# Mutating a nanobody against a SET domain protein

The starting design is a nanobody that sits on a SET domain-containing protein from Rhodospirillales, mainly through its CDR1 loop. All structures and outcomes here come from computation, not from an assay.

Target: MLLVRTYVARSPIHGLGLFAAEPIAAGTEMWRFQAGFDQILAPQLVEQLPAVAHDFIMIYAYLSPDFPGGYVLNGDQAIYINHSKSPNTDNSGPVTLAAHDIAAGEEITCDYDVCCLEHELQGMT

Starting design: QVQLQESGGGLVQAGGSLRLSCAASEHPYKILAMGWFRQAPGKEREFVAAILILAGSTYYADSVKGRFTISRDNAKRTQYLQMSSLKPEDTAVYYCAASRIDDEDFRPEDFDYWGQGTQVTVSS

Predicted starting complex, target first:
């Protein structure tokens, strides 16, 4: 669940991105998981979905050690946060913090390799 | 960390066929496209083919169009490159790659994950 004012626009990184509508100070909590707003989708439910919906979940949902029990699907525009190896967010914990001051109009990015580690269902050897 | 593993490379006579496979250990968050690139000795890595995961749309370099076919099994996280009517100029290391970008301009810098490559050698 996003906790800061944002907008979606075309991104110079790729596709659509999420942008700060207002200045965000370093250390601000920008996002946290909210039960009933965000989803954890059970693997059994995902396996029963039609192919188009299943393929969407495999792309736009993620696994996280912070949120066990299934696929995490964001309930808002947080799905538009693009990947960067030099992100302006800190995703090392269960909440997303501003790693630096973020100017209004600056694209919000995260390192997916930190927050969104793998799409493992079962059977990793 | 996603790992891409290519297989099916080797030596083949001109006019022959090969099928390359690339299996992903996991689907990284918001990977939208899978591709094949190739690199011949002393040359830059060049685009061969791509597939969009949701749309299923396919794209080919002009040099391989009508001879190569990309396909994907989304459930197995595996993509394939069927190569037919192979020519000596198709000799290269072939790389599987994954991108968060789904536009038609498939540049190597737009791909986030790479396989180790598989050698394809086409003899005359």
């Amino acid at each position: 669940m996003l906790l800061v004012r944002t907008y979606v626009a075309r991104s110079p990184i790729h596709g659509l991105g999420l942008f700060a509508a207002e200045p965000i100070a370093a250390g601000t909590e920008m996002w946290r998981f909210q039960a009933g707003f965000d989803q954890i989708l059970a693997p059994q439910l995902v396996e029963q979905l039609p192919a188009v919906a299943h393929d969407f979940i495999m792309i736009y949902a993620y696994l996280s050690p912070d949120f066990p029990g299934g696929y995490v699907l964001n309930g808002d525009q947080a799905i538009y946060i693009n990947h960067s190896k030099s992100p302006n967010t800190d995703n090392s914990g269960p909440v997303t913090l501003a790693a630096h001051d973020i100017a209004a109009g600056e694209e919000i990015t995260c390192d997916y390799d930190v927050c969104c580690l793998e799409h493992e269902l079962q059977g990793m050897t | 960390q996603v790992q891409l593993q290519e297989s099916g490379g080797g030596l083949v006579q001109a006019g022959g066929s090969l099928r390359l496979s690339c299996a992903a250990s996991e689907h990284p968050y918001k990977i939208l496209a899978m591709g094949w690139f190739r690199q011949a000795p002393g040359k830059e890595r060049e685009f061969v083919a791509a597939i969009l995961i949701l749309a299923g749309s396919t794209y080919y370099a002009d040099s391989v169009k009508g001879r190569f076919t990309i396909s994907r099994d989304n459930a197995k996280r595996t993509q394939y490159l069927q190569m037919s009517s192979l020519k000596p100029e198709d000799t290269a290391v072939y790389y599987c790659a994954a991108s968060r970008i789904d536009d038609e301009d498939f540049r190597p810098e737009d791909f986030d994950y790479w396989g180790q490559g598989t050698q394809v050698t086409v003899s005359s």

Numbering is sequential along each chain, without an antibody scheme. In CDR1, Y29 lies against target Y60, A61, Y62, Y112 and C116, while K30 makes several hydrogen bonds nearby. In CDR2, I53 and L54 rest on the target helix bearing I59. In CDR3, R100 and I101 reach target H14.

Every mutation is in the nanobody. Each trial modifies the best design so far, called the working design, and is compared with it.

## CDR1 and the surface around target Y60

Problem 1. Is the Y29F/L32P variant worth pursuing for binding?

Solution. No, it is predicted to bind far worse, with no reliable pose. F29 keeps the ring but lacks the hydroxyl. P32 replaces a leucine resting on target Y60 and restricts the backbone. Either could be responsible.

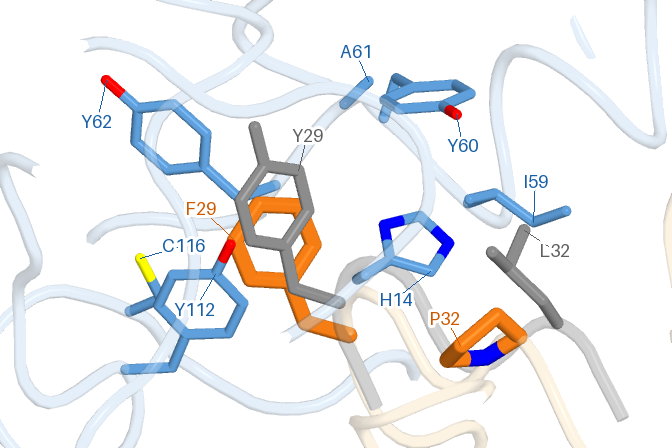
Y29F/L32P near target Y60, Y62 and Y112, with old side chains gray, new ones orange and target residues blue. The close-ups each come from a single predicted structure, whose polar contacts are dashed; the discussion ignores those that don't recur across predictions.

Problem 2. Is E26I/Y29I bad news for binding?

Solution. Yes, very bad news in the prediction, which finds no convincing placement. I26 removes a negative charge beside target E118, but I29 trades a broad ring for a short branched chain. The lost ring is a plausible cause, though it is not tested alone.

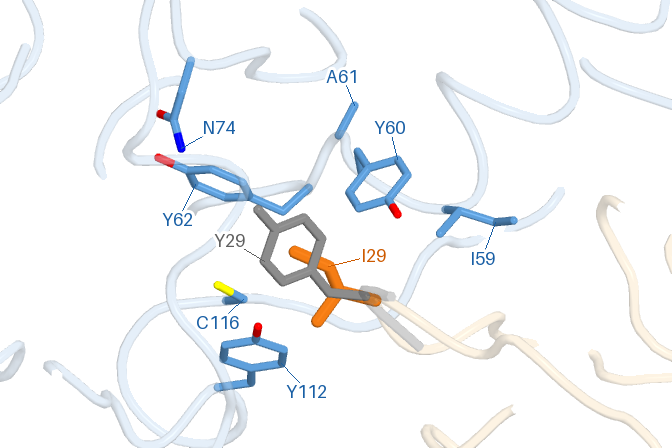
Y29I near target Y60, Y62 and Y112.

Problem 3. Is Y29E/L32A a stronger binder than the working design?

Solution. No, it is predicted to be far weaker, and its position is uncertain. Glutamate brings charge to a largely aromatic patch, and alanine offers target Y60 much less surface than leucine. Both probably cost packing.

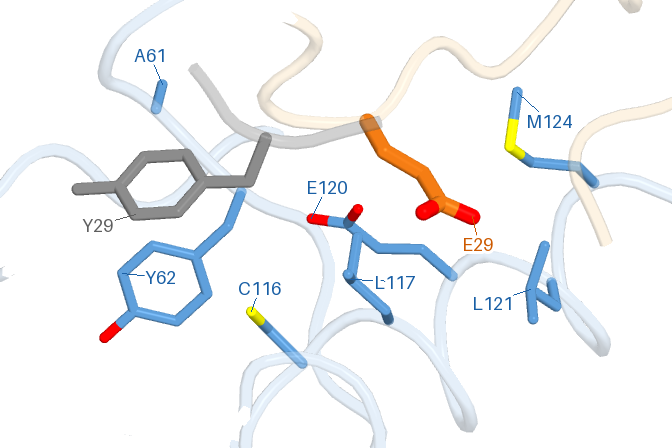
Y29E with target A61, Y62 and C116.

Problem 4. Does I31A/L32V merit pursuing?

Solution. No, modelled binding is far worse, without a dependable pose. Nanobody I31 only grazes target I59, so it may matter more for shaping CDR1. The shorter V32 may also reach target Y60 less well.

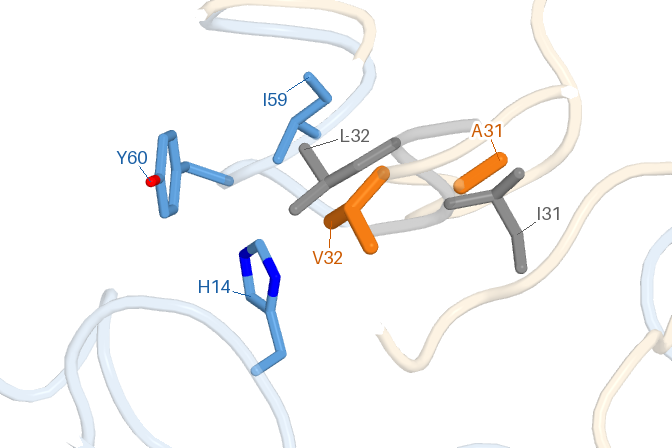
I31A/L32V near target H14, I59 and Y60.

## CDR1 from target E118 to I59

Problem 5. Does E26N/I101D spell trouble for binding?

Solution. No, it is good news: predicted binding improves, and this becomes the working design. Nanobody E26 sat close to the like charge of target E118, whereas neutral N26 hydrogen-bonds to it. Nanobody Q1 and V2 add backbone hydrogen bonds to E118, and framework R77 meets target L121. In CDR3, D101 lies against target H14 as isoleucine did. Relieved repulsion may help, but the two mutations are not separated.

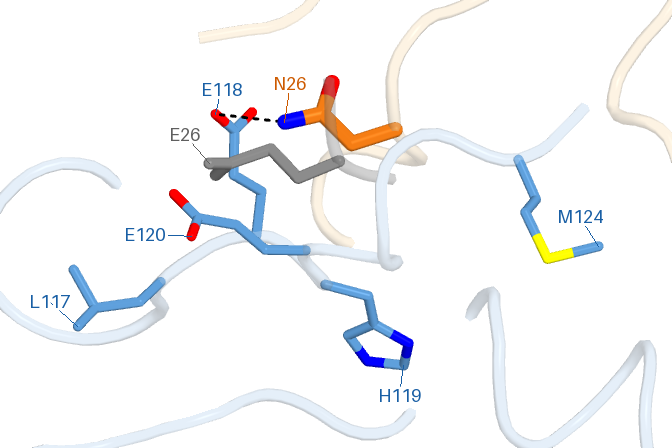
E26N beside target L117, E118 and H119.

Problem 6. Does P28H/Y29L bind more strongly than the working design?

Solution. No, it is computed to be far weaker and cannot be placed reliably. Nanobody P28 only brushes target E118, though it may stiffen the loop. L29 is hydrophobic but lacks the flat face that tyrosine lays against the target.

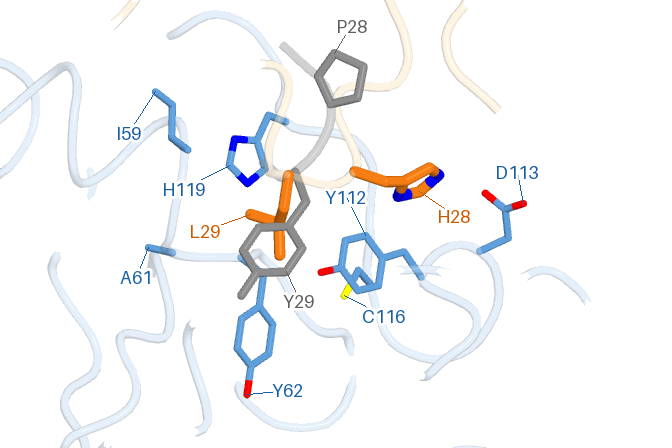
P28H/Y29L near target Y62, Y112 and H119.

Problem 7. Is Y29P/I31P worth taking further?

Solution. No, its predicted binding is far worse, with no trustworthy pose. Besides removing the ring, it puts prolines on both sides of nanobody K30. They could distort the backbone through which K30 bonds to target I59.

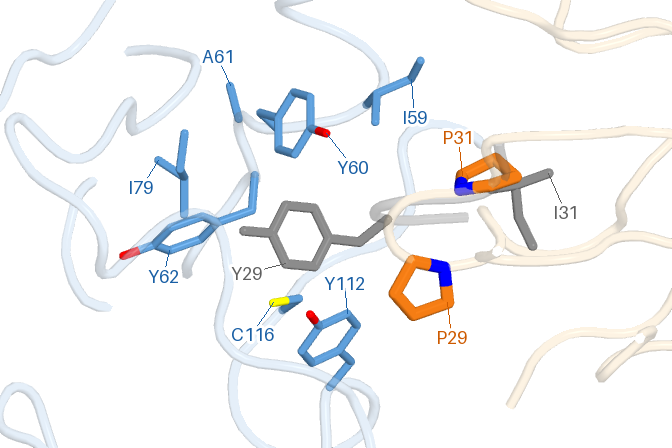
Y29P/I31P near target I59, Y60 and Y112.

## CDR1 together with CDR3

Problem 8. Is K30T/R100F bad for binding?

Solution. Yes, very bad in the model, which settles on no pose. Nanobody K30 extends along target Y60 and Y112, hydrogen-bonding to Y112 and to the backbone of I79 and I81. Threonine is probably too short for this. F100 also replaces an arginine lying against target H14 and Y112, and its share is unknown.

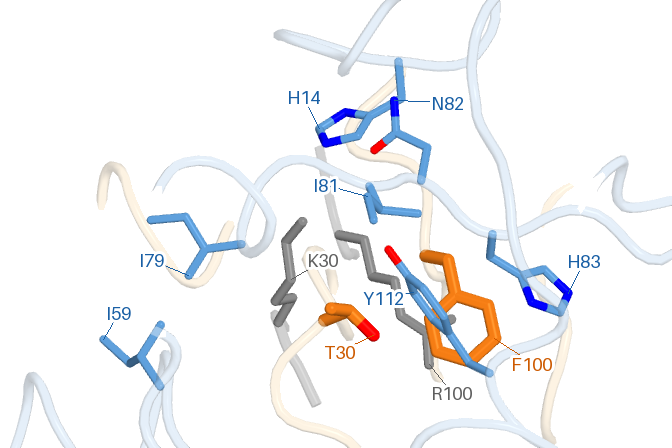
K30T/R100F near target H14, I79, I81 and Y112.

Problem 9. Is K30M/D102N stronger than the working design?

Solution. No, it is predicted to be far weaker, with its placement in doubt. Methionine has nearly lysine's reach but no amino group to donate hydrogen bonds. Nanobody D102 has no lasting target contact, so suspicion falls mainly on position 30.

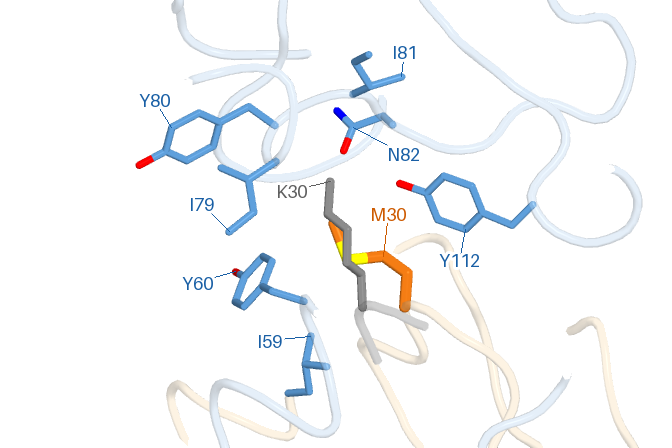
K30M with target I79, I81 and Y112.

Problem 10. Is N26D/D102E worth pursuing?

Solution. Not for binding, which is predicted to be about the same, so the working design stays. D26 still touches target E118, but the hydrogen bonds to E118 from nanobody positions 1, 2 and 26 disappear. Nanobody H27 moves from target I59 to M58 and bonds to its backbone, perhaps compensating. E102 remains out of steady contact. An acid at 26 is thus tolerated here, which cautions against explaining trial 5 by charge alone.

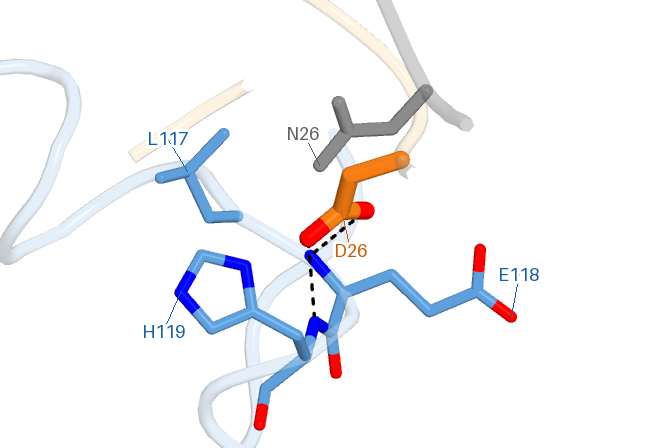
N26D near target L117, E118 and H119, with the old binder laid onto the new pose.

Problem 11. Is Y29V/R100F unwelcome news for binding?

Solution. Yes, predicted binding falls sharply and no clear pose emerges. Valine can cover little of the surface that nanobody Y29 occupies. F100 has again arrived with a change to a well-connected CDR1 residue, so this says little about a ring at 100.

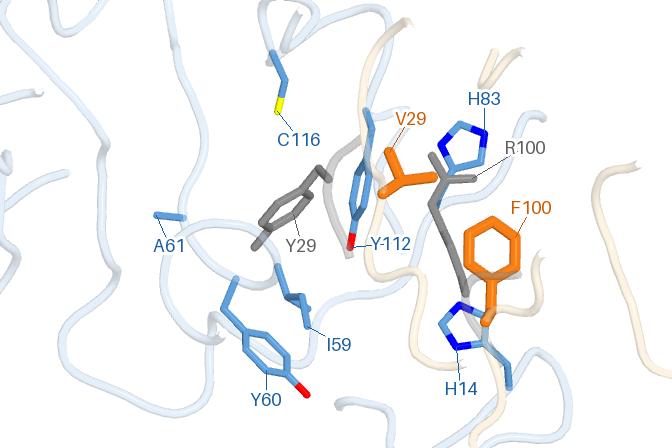
Y29V/R100F near target H14, Y60, H83 and Y112.

Problem 12. Does K30M/D110W outdo the working design?

Solution. No, it is modelled as far weaker and finds no secure position. Nanobody D110 hardly reaches target H14, although a bulky tryptophan could disturb CDR3. The same result for M30 with two different partners suggests that lysine's charged tip matters.

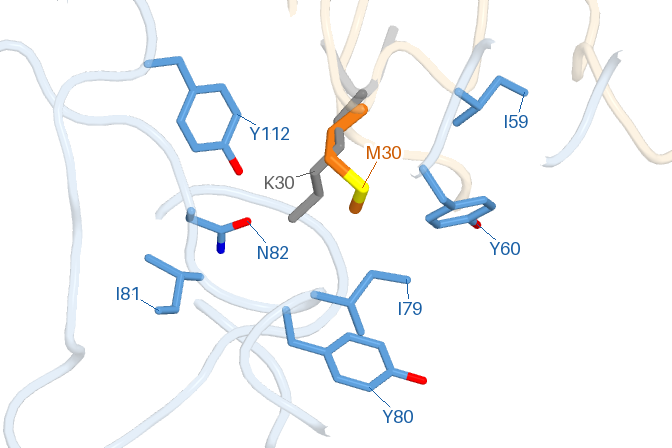
K30M near target Y60, I79, I81 and Y112.

Problem 13. Is I31A/R100S a variant to pursue?

Solution. No, computed binding is far worse, and the pose is unresolved. Serine offers target H14 and Y112 much less surface than arginine. I31A also appeared in trial 4, consistent with a role for I31 in supporting the loop, though neither trial isolates it.

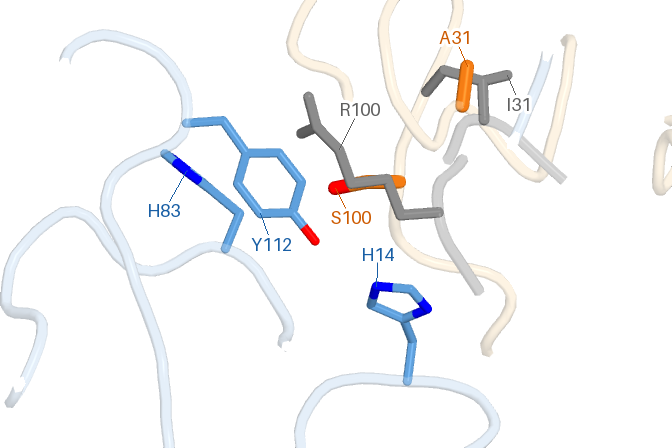
I31A/R100S near target H14, H83 and Y112.

## The stretch between target Y60 and H14

Problem 14. Is L32Y/D112S bad news for binding?

Solution. Yes, predicted binding is worse. Y32 keeps leucine's contacts with target I59 and Y60 and extends to H14, while S112 gives up a marginal contact with H14. Nanobody R100 leaves H14 and forms a salt bridge with target D113, to which nanobody Y113 also hydrogen-bonds. The bond from nanobody N26 to target E118 is lost, as is H27's packing on target I59. The large ring may crowd R100, but S112 could also contribute.

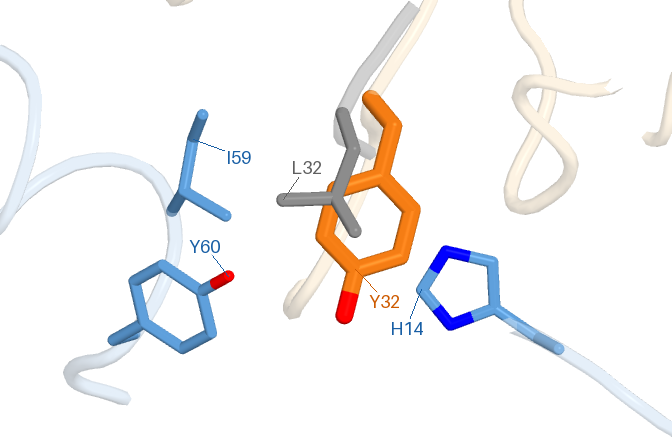
L32Y with target H14, I59 and Y60.

Problem 15. Is L32H/R100Y a stronger binder than the working design?

Solution. Yes, it is predicted to be stronger and becomes the working design. H32 retains the packing on target I59 and Y60 and adds a hydrogen bond to Y60, which leucine's side chain cannot make. Y100 keeps arginine's contacts with target H14 and Y112, adds H83, and makes a backbone hydrogen bond to H14.

The pose shifts: nanobody Q1 and V2 release target E118, Q1 bonds to target D113, and nanobody H27 moves from target I59 to M58. Polar rings plausibly suit this surface of histidines and tyrosines, but neither mutation earns the credit alone.

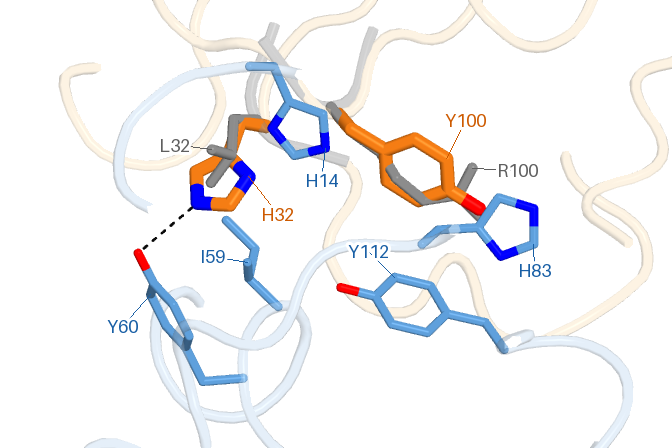
L32H/R100Y near target H14, Y60, H83 and Y112.

## CDR1 and the adjoining CDR2

Problem 16. Is P28M/M34L worth pursuing for binding?

Solution. Yes, it is predicted to bind better, and both mutations are carried forward. The contacts do not explain why. M28 only grazes target M58, as proline did, and position 34 has no steady target contact before or after. An effect on loop shape or internal packing is possible.

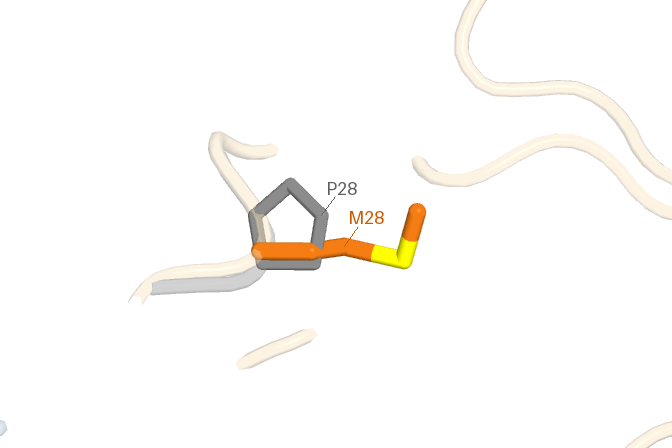
P28M, with no target residue close enough to be drawn.

Problem 17. Does Y29V/K30I bode ill for binding?

Solution. Yes, modelled binding drops steeply, leaving no credible pose. Two short branched side chains replace the ring that lies on target Y60 and Y112 and the lysine that reaches target I79 and I81. The earlier gains apparently cannot offset this.

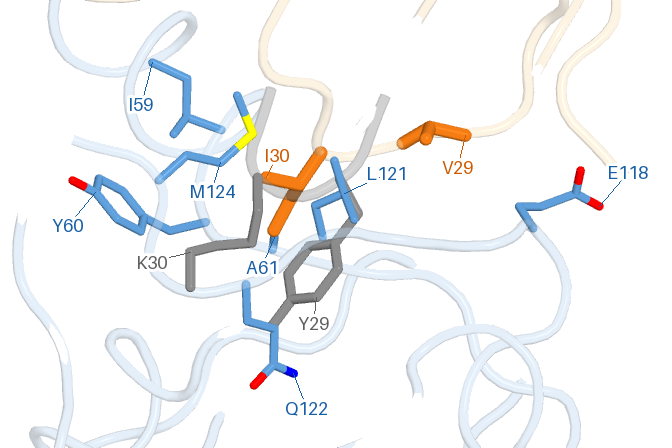
Y29V/K30I near target I59, Y60 and A61.

Problem 18. Does N26Q/I53Y bind more tightly than the working design?

Solution. No, it is predicted to be weaker. Nanobody N26 by now only rests on target E118, while the longer Q26 also touches L117 and hydrogen-bonds to the backbone of E118 and H119. In CDR2, Y53 keeps isoleucine's contact with target I59 but loses D55. At target D113, a bond from nanobody Y113 replaces the one from Q1. Tyrosine may fit the helix poorly, but either mutation could be responsible: added hydrogen bonds do not guarantee a gain.

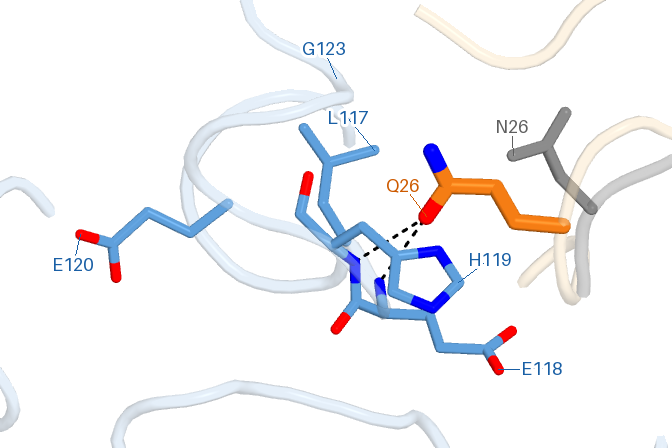
N26Q beside target L117, E118 and H119.

## What this target wants from a binder

The best design overall comes from trial 16 and carries E26N/P28M/L32H/M34L/R100Y/I101D. It is predicted to bind far better than the start, with a confidently modelled interface.

Final design: QVQLQESGGGLVQAGGSLRLSCAASNHMYKIHALGWFRQAPGKEREFVAAILILAGSTYYADSVKGRFTISRDNAKRTQYLQMSSLKPEDTAVYYCAASYDDDEDFRPEDFDYWGQGTQVTVSS

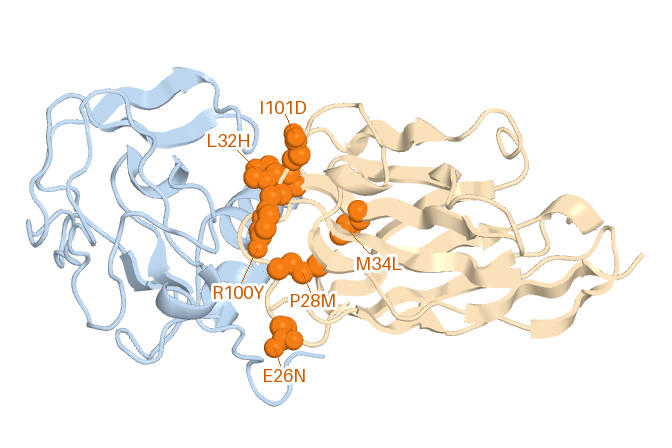
The whole final complex, with the target pale blue, the binder pale orange and side chains that differ from the start as orange spheres.

Above all, the predictions favor keeping nanobody Y29 and K30. Tyrosine supplies a broad ring against target Y60, A61, Y62, Y112 and C116. Lysine supplies reach and a charged tip for target Y112 and the backbone of I79 and I81. Every variant changing either loses a reliable pose, although each also carries a second mutation.

Around this core, they favor polar rings: H32 against target I59 and Y60, together with Y100 against target H14, H83 and Y112. Nanobody H27 adds packing on target M58, L63 and Y71 and bonds to the backbone of M58 and A61. On the target helix, the favored design keeps aliphatic I53 and L54 against I59, while framework R72 and N74 meet target D55 with a salt bridge and a hydrogen bond. Small polar side chains suit nanobody positions 26, beside target E118, and 101, beside target H14. M28 and L34 are favored as a pair, for reasons the contacts leave open.

The predictions argue against replacing Y29 or K30 and, less decisively, against shrinking I31, adding prolines at 29, 31 or 32, or placing tyrosine at 32 or 53.